Designing a minibinder against Corynebacterium HypA

The binder covered two neighbouring features of the hydrogenase maturation factor HypA from Corynebacterium: the exposed edge of a strand near the C-terminus and one face of the N-terminal helix. All structures and binding effects described here came from computation, not measurement.

Target sequence: MHELSLLAGVVDAAVEAAAGRTVKQVNLDVGTMSGAVPDILENTWPIAIEGTPLAGTKLELTIIPATVFCPGCNGEQEIDEFFALTCPVCGTPTADMRHGREFQLTSIDVEK

Starting binder, 63 residues: QRIDFRMNDQALIVFRKFKKIVKELLKDSDNVEEKIEEILKEYFKKNGDEDQVEVVLELLIKQ

Computed backbone of the complex, before any changes:
């Protein structure tokens, strides 16, 4: 249900942005720490577009890895689901997540 | 043709909720755009998403 609700918003925004044009593809960035599950998004998309102007529209997901900024390394470090508020390289405490929480409708591809 | 815009999850939620309300308010037509813009600015300022005001407003009104 969480993913279906998110996709309903995506559909509504895509339809408005298309302004009557045919939408071929909807492009979405999904962070690995966003709470949205990519497989569920893909499997739910046909349901979300049913009965809408987006019939036949493809959903394209770009999966964004989670990162934190480490002041000890003075840079971003990729993290995974086992992240425990420390830099995985040097162990410096950090909670400064720079990527991984994205859920963004970034663009649509329309017919001209 | 690719139409670039960026709407995060909060902006998508706000757009969907406001879309229904805007249709009713536009029947009155008096200064609706300015009122909606003020509400959006206040909402997104609280959440640190001020960059979302323009894209949401454009989809609601200025298409």
């Amino acid at each position: 249900m969480h993913e279906l609700s998110l996709l309903a918003g995506v559909v509504d925004a895509a339809v408005e942005a298309a302004a009557g044009r045919t939408v071929k593809q909807v492009n979405l960035d999904v962070g690995t720490m966003s709470g949205a599950v990519p497989d569920i998004l893909e499997n739910t998309w046909p349901i979300a577009i049913e009965g809408t102007p987006l019939a036949g529209t493809k959903l394209e997901l770009t999966i964004i890895p989670a990162t934190v900024f480490c002041p000890g390394c003075n840079g971003e470090q990729e993290i995974d689901e086992f992240f425990a508020l420390t830099c995985p390289v040097c162990g410096t405490p950090t909670a400064d997540m720079r990527h991984g929480r994205e859920f963004q409708l970034t663009s649509i591809d329309v017919e001209k | 043709q690719r139409i670039d815009f960026r709407m995060n999850d909060q902006a998508l939620i706000v757009f969907r909720k406001f879309k229904k309300i805007v249709k009713e308010l536009l029947k009155d037509s008096d200064n609706v755009e300015e009122k909606i813009e003020e509400i959006l600015k206040e909402y997104f300022k609280k959440n640190g998403d001020e960059d979302q005001v323009e894209v949401v407003l454009e989809l609601l009104i200025k298409q």

Initially, the binder's first nine residues ran along target F103 to V110, pairing backbone with backbone, while its helices covered target A8 to A17. Below, residues belong to the binder unless marked as the target's.

1. The first variant was I3L/M7Y. I3 had rested against target I108 and V110, and M7 against target A13, both also making backbone hydrogen bonds to the strand. In this binder, the pair sharply reduced predicted binding. No reliable complex emerged, so neither the new contacts nor the replacement responsible could be identified.

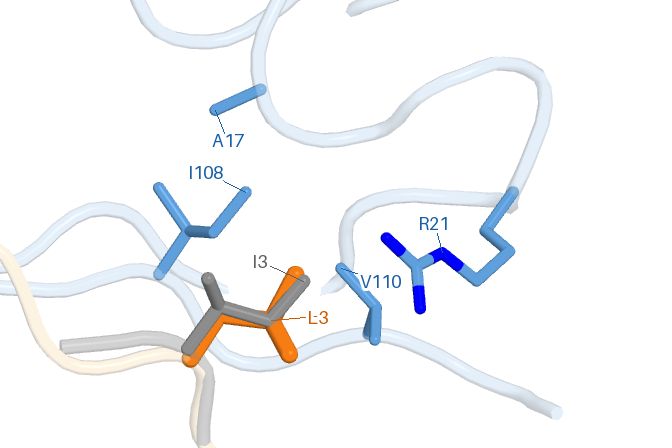
I3L near target A17, R21, I108 and V110, with the old side chain gray, the new one orange and target residues blue. Here and below, any dashes link polar atoms that lie close in one sampled model; the discussion ignores those that don't recur across predictions.

2. In F5L/V32A/Y43E, only F5 had lasting target contacts, lying against A17, L105, S107 and I108. This variant was predicted to be a much better binder than the starting design, and all three replacements were carried forward. L5 kept target A17 and L105 and the backbone bond to target T106. R6 gained a backbone bond to target L105 but lost contacts, including its salt bridge to target D29. The smaller leucine may have let the strands settle together, although the two distant replacements could also have contributed.

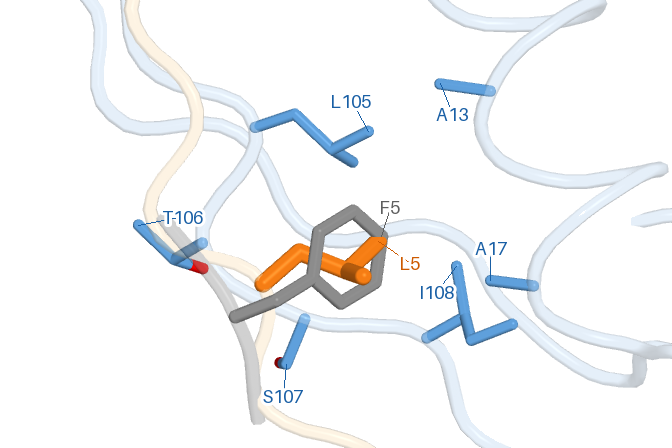
F5L among target A13, A17, L105 and I108.

3. M7F/L59S changed two residues that touched target A13, with L59 also reaching target E16 and A17. The predicted result was a major setback, with no dependable binding arrangement. A rigid ring at 7 may have fitted badly, and a small polar serine at 59 may have left the target's alanines uncovered.

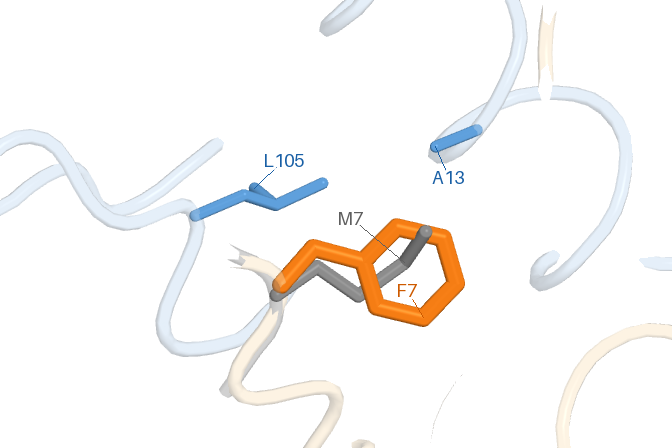
M7F beside target A13 and L105.

4. F15Y/K19Y altered the binder's first helix, where F15 lay across target D12, A13 and E16, and K19 only grazed target E16. Together, the replacements reduced predicted binding. Y15 hydrogen-bonded to target E16 but lost target A13, while Y19 stayed marginal. The new bond evidently did not compensate, and removing a positive charge near an acidic surface may have hurt.

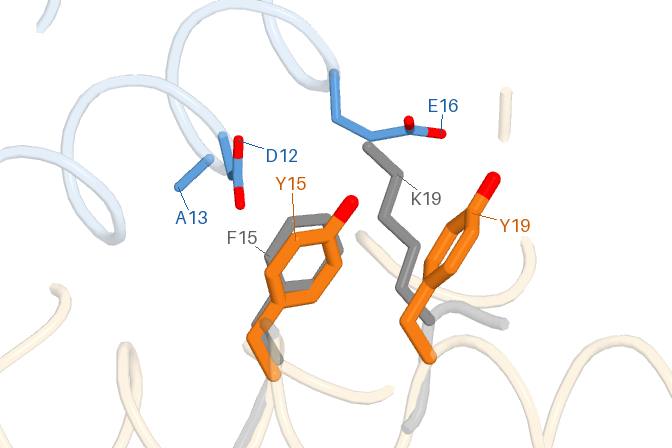
F15Y and K19Y facing target D12, A13 and E16.

5. Q1I/I3M changed the start of the paired strand, where Q1 touched target V110 and I3 touched target I108 and V110. The model made this a poorer binder than the best design so far. Both positions kept their contacts, with I1 adding target K112 and M3 adding target R21. The contacts did not explain the decline, though methionine may have braced the strand less well than beta-branched isoleucine.

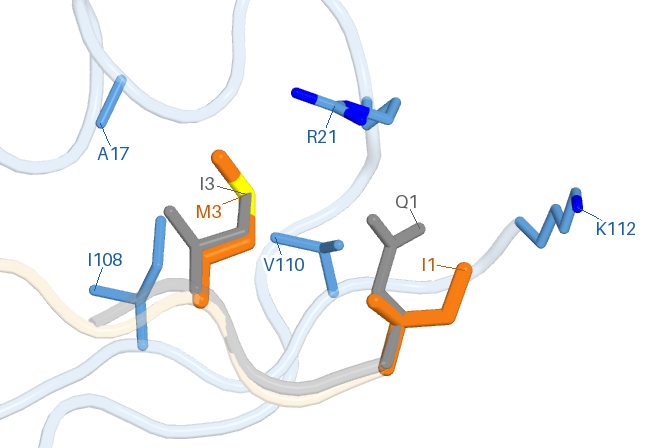
Q1I and I3M near target R21, I108, V110 and K112.

6. In D4G/R6H, D4 had only brushed target T106 and S107, while R6 had bonded through the backbone to target Q104, L105 and T106. In the prediction, this was a neutral change, and it was not kept. H6 preserved those bonds, although R16 lost touch with target G9. Backbone pairing is available to most residues, which probably explains the tolerance.

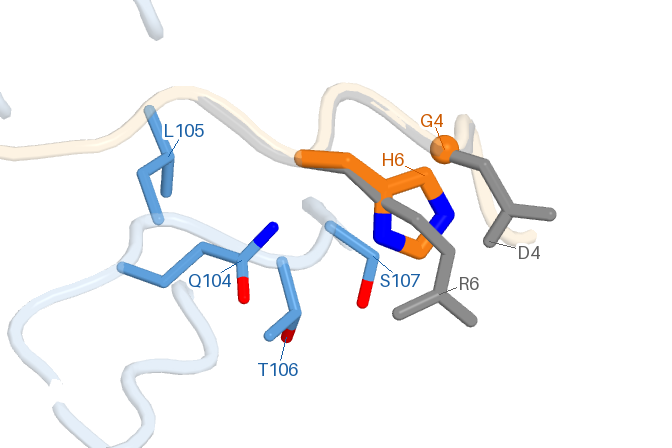
D4G and R6H along target Q104 to S107.

7. Q1W/K19H/L59Y replaced Q1 at target V110, K19 at the fringe of target E16, and L59 over target A13, E16 and A17. Computed binding fell steeply. W1 added target R21 and K112, and H19 remained peripheral, but Y59 held only target A17. Poorer coverage of the target helix was a plausible cause, though it was not isolated.

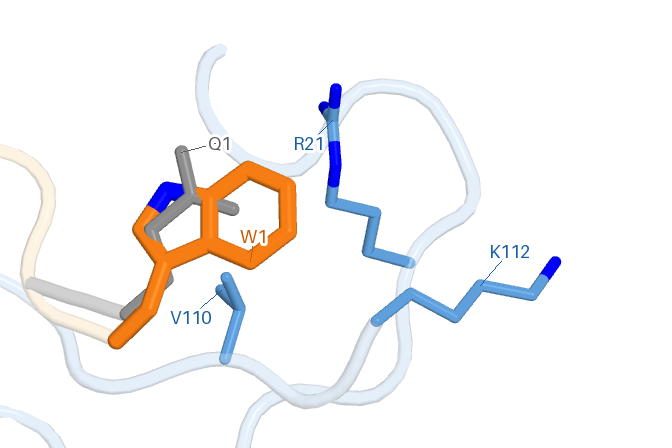
Q1W beside target R21, V110 and K112.

8. Q1I/L12V/F15Y combined two earlier replacements, at target V110 and the target helix, with one at L12, which touched target G9, V10 and F103. The variant was predicted to bind less well than the best design so far. I1 again added target K112, Y15 retained all of phenylalanine's contacts this time, and M7 gained packing against target L105. The shorter V12 no longer reached target F103, suggesting a cost in hydrophobic contact.

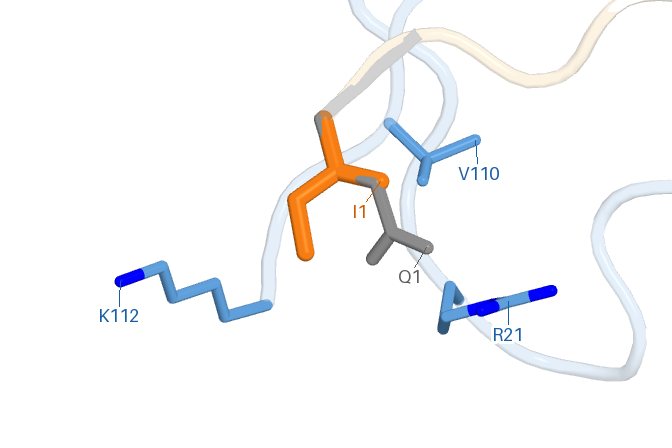
Q1I near target R21, V110 and K112.

9. M7A/F15E changed two side chains that met target A13, with F15 also spanning target D12 and E16. The computed outcome was a severe setback, and the binder could not be placed with confidence. Both replacements removed hydrophobic bulk, and E15 would probably have been repelled by the two target acids.

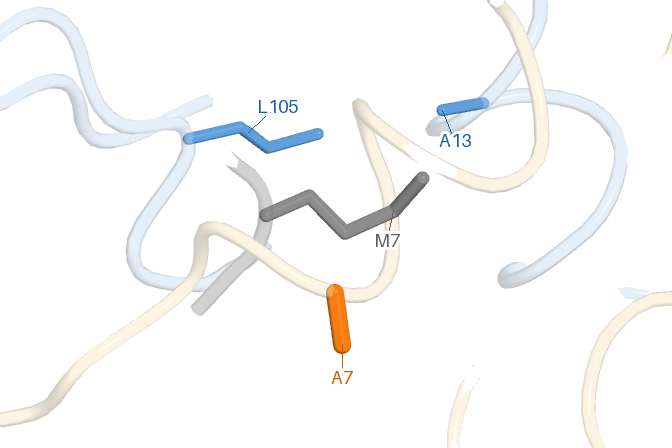
M7A by target A13 and L105, with the variant laid onto the earlier design's pose.

10. D4N/L59F paired the lightly contacting D4, near target T106 and S107, with L59 on target A13, E16 and A17. Predicted binding dropped heavily. N4 stayed marginal and F59 touched the same three residues, but M7 lost target A13. The ring may have disturbed the shared packing over that alanine.

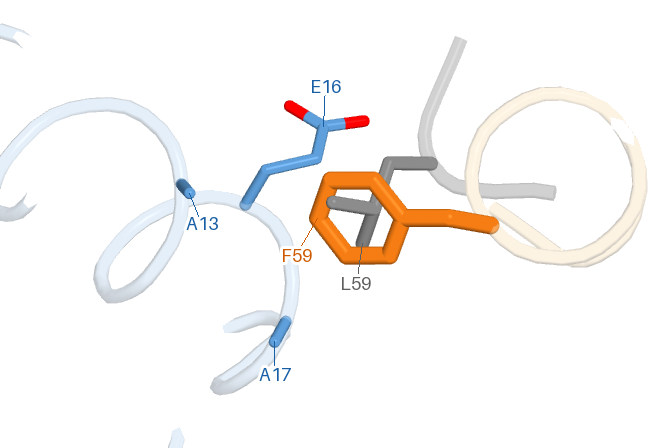
L59F against target A13, E16 and A17.

11. In M7I/R16N, M7 had covered target A13, while R16 had lain along target A8, G9 and D12, forming a salt bridge with the last. This was predicted to leave a weaker binder than the best design so far. I7 kept its backbone bond to target L105 but missed target A13. N16 lost the salt bridge, and L12 slipped off target G9. Lost reach and lost charge were both plausible causes.

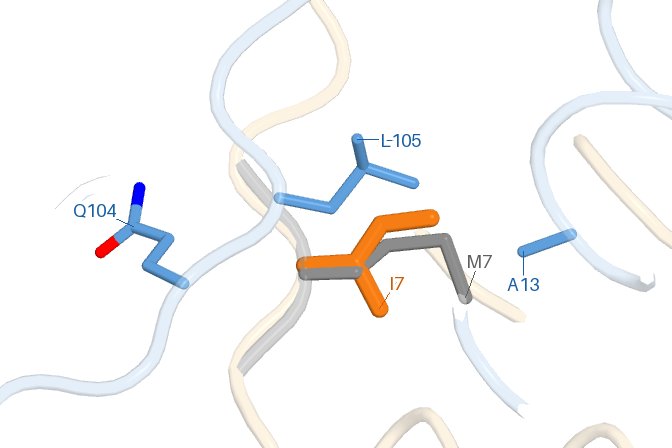
M7I near target A13, Q104 and L105.

12. L5M/D9A changed L5, against target A17 and L105, and D9, which touched target F103 and paired with its backbone. The predicted effect was neutral, and the variant was set aside. M5 additionally reached target A13 and I108, while A9 preserved the aspartate's contacts. A wider reach at position 5 brought no evident benefit.

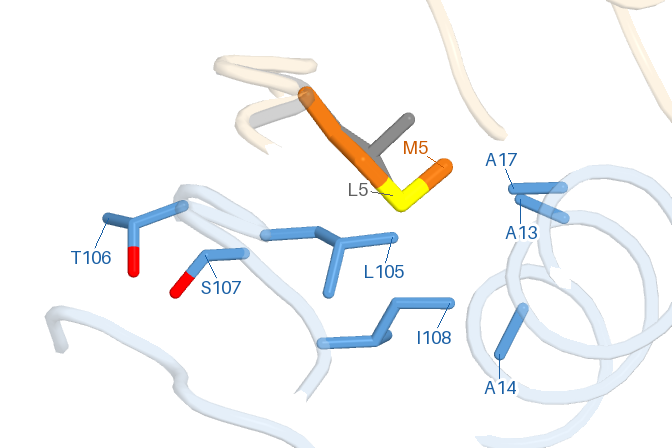
L5M among target A13, A17, L105 and I108.

13. D9A/D28E again replaced D9 at target F103, this time alongside D28, which had no lasting target contact. The pair boosted predicted binding, and both replacements were carried forward. A9 kept its contacts, E28 stayed off the interface, and Q63 gained a backbone hydrogen bond to target E16. Alanine may have suited the aromatic neighbour, and both new residues generally favor helices more than aspartate does. Since D9A had also appeared in a neutral variant, it could not take sole credit.

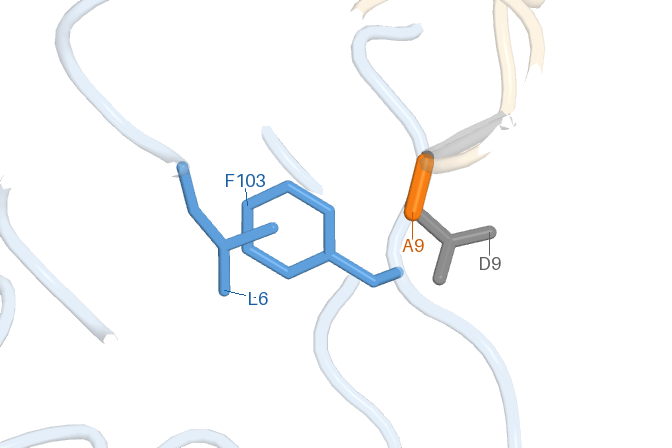
D9A beside target L6 and F103.

14. In R6N/I21E, R6 had paired with the backbone of target L105 and T106, and I21 had made no persistent target contact. Predicted binding was about level with the best design so far, which was retained. N6 kept both bonds and added a backbone bond to target Q104, while E21 stayed clear. Again, the side chain at 6 seemed to matter little.

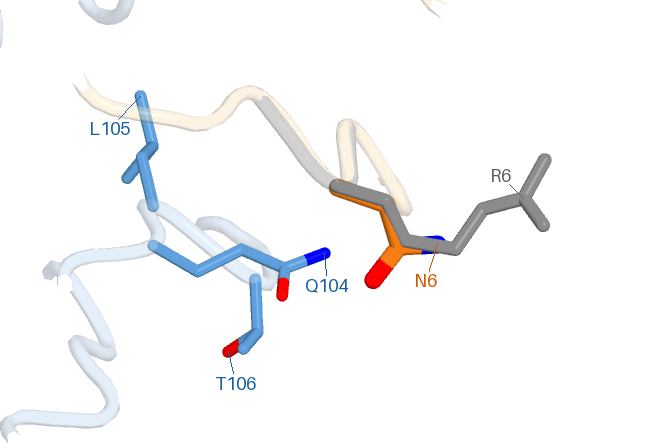
R6N along target Q104, L105 and T106.

15. E24A/K41R/K62I changed two residues without stable target contacts, plus K62, which skimmed target E16. The prediction was a setback. The new side chains added no contacts themselves. K23 gained a salt bridge to target E16, but Q63 lost both its bond and its packing there, so loosening of the binder's C-terminus may have outweighed the gain.

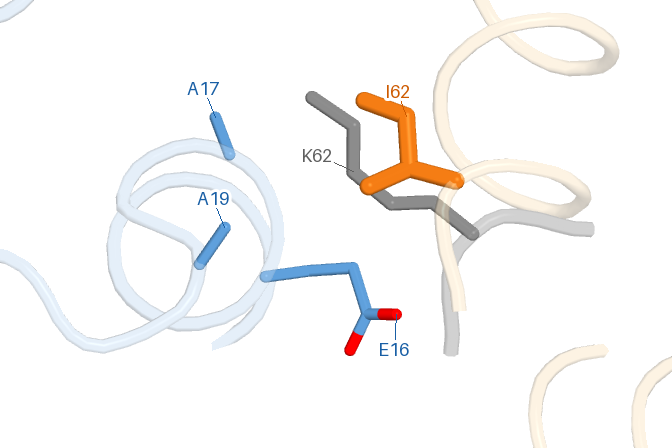
K62I near target E16, A17 and A19.

16. D4P/N8S replaced two marginal strand residues, D4 near target T106 and S107, and N8 near target F103 and Q104. These replacements lowered predicted binding. Both positions remained marginal, but L12 lost target F103 and Q63 lost target E16. Proline restricts the backbone and lacks an amide hydrogen, so it may have distorted the strand and shifted the binder.

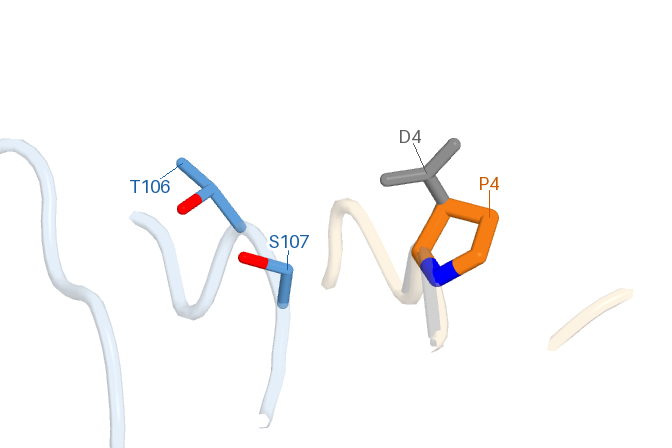
D4P beside target T106 and S107.

The best design overall was variant 13, carrying F5L/D9A/D28E/V32A/Y43E. It was predicted to bind far better than the start, with a confidently modelled interface.

Final binder: QRIDLRMNAQALIVFRKFKKIVKELLKESDNAEEKIEEILKEEFKKNGDEDQVEVVLELLIKQ

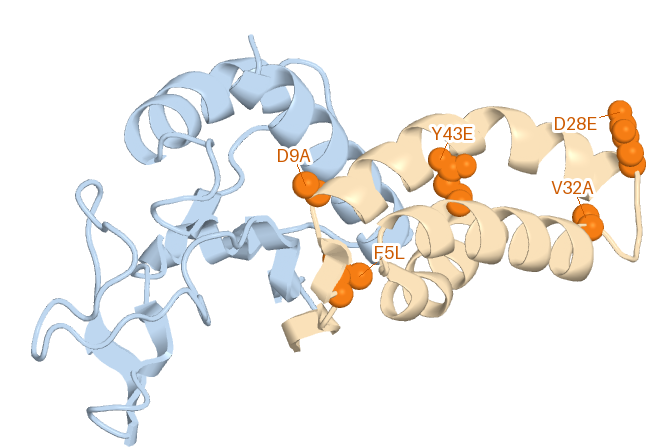
The final complex, with the target pale blue, the binder pale orange and side chains that differ from the start as orange spheres.

For this target, the predictions favored a strand paired with target F103 to V110 through the backbone of binder positions 1, 3, 5, 6, 7 and 9. Position 6 tolerated several polar side chains. The preferred design had isoleucine at 3, a medium-sized aliphatic residue at 5 and alanine at 9. Over the target helix, the predictions favored closely fitted hydrophobic residues: M7, F15 and L59 around target A13, and L12 reaching from target G9 and V10 to F103. Positive charges at 16 and 19 complemented target D12, and Q63 met target E16.

Because replacements always came in groups, the warnings are tentative. The predictions argued against aromatic or small residues at 7 and 59, branching at 7, shortening 12 or 16, tyrosine or an acid at 15, proline at 4, and hydrophobic residues at 1. Extra contacts alone were a poor guide to predicted binding.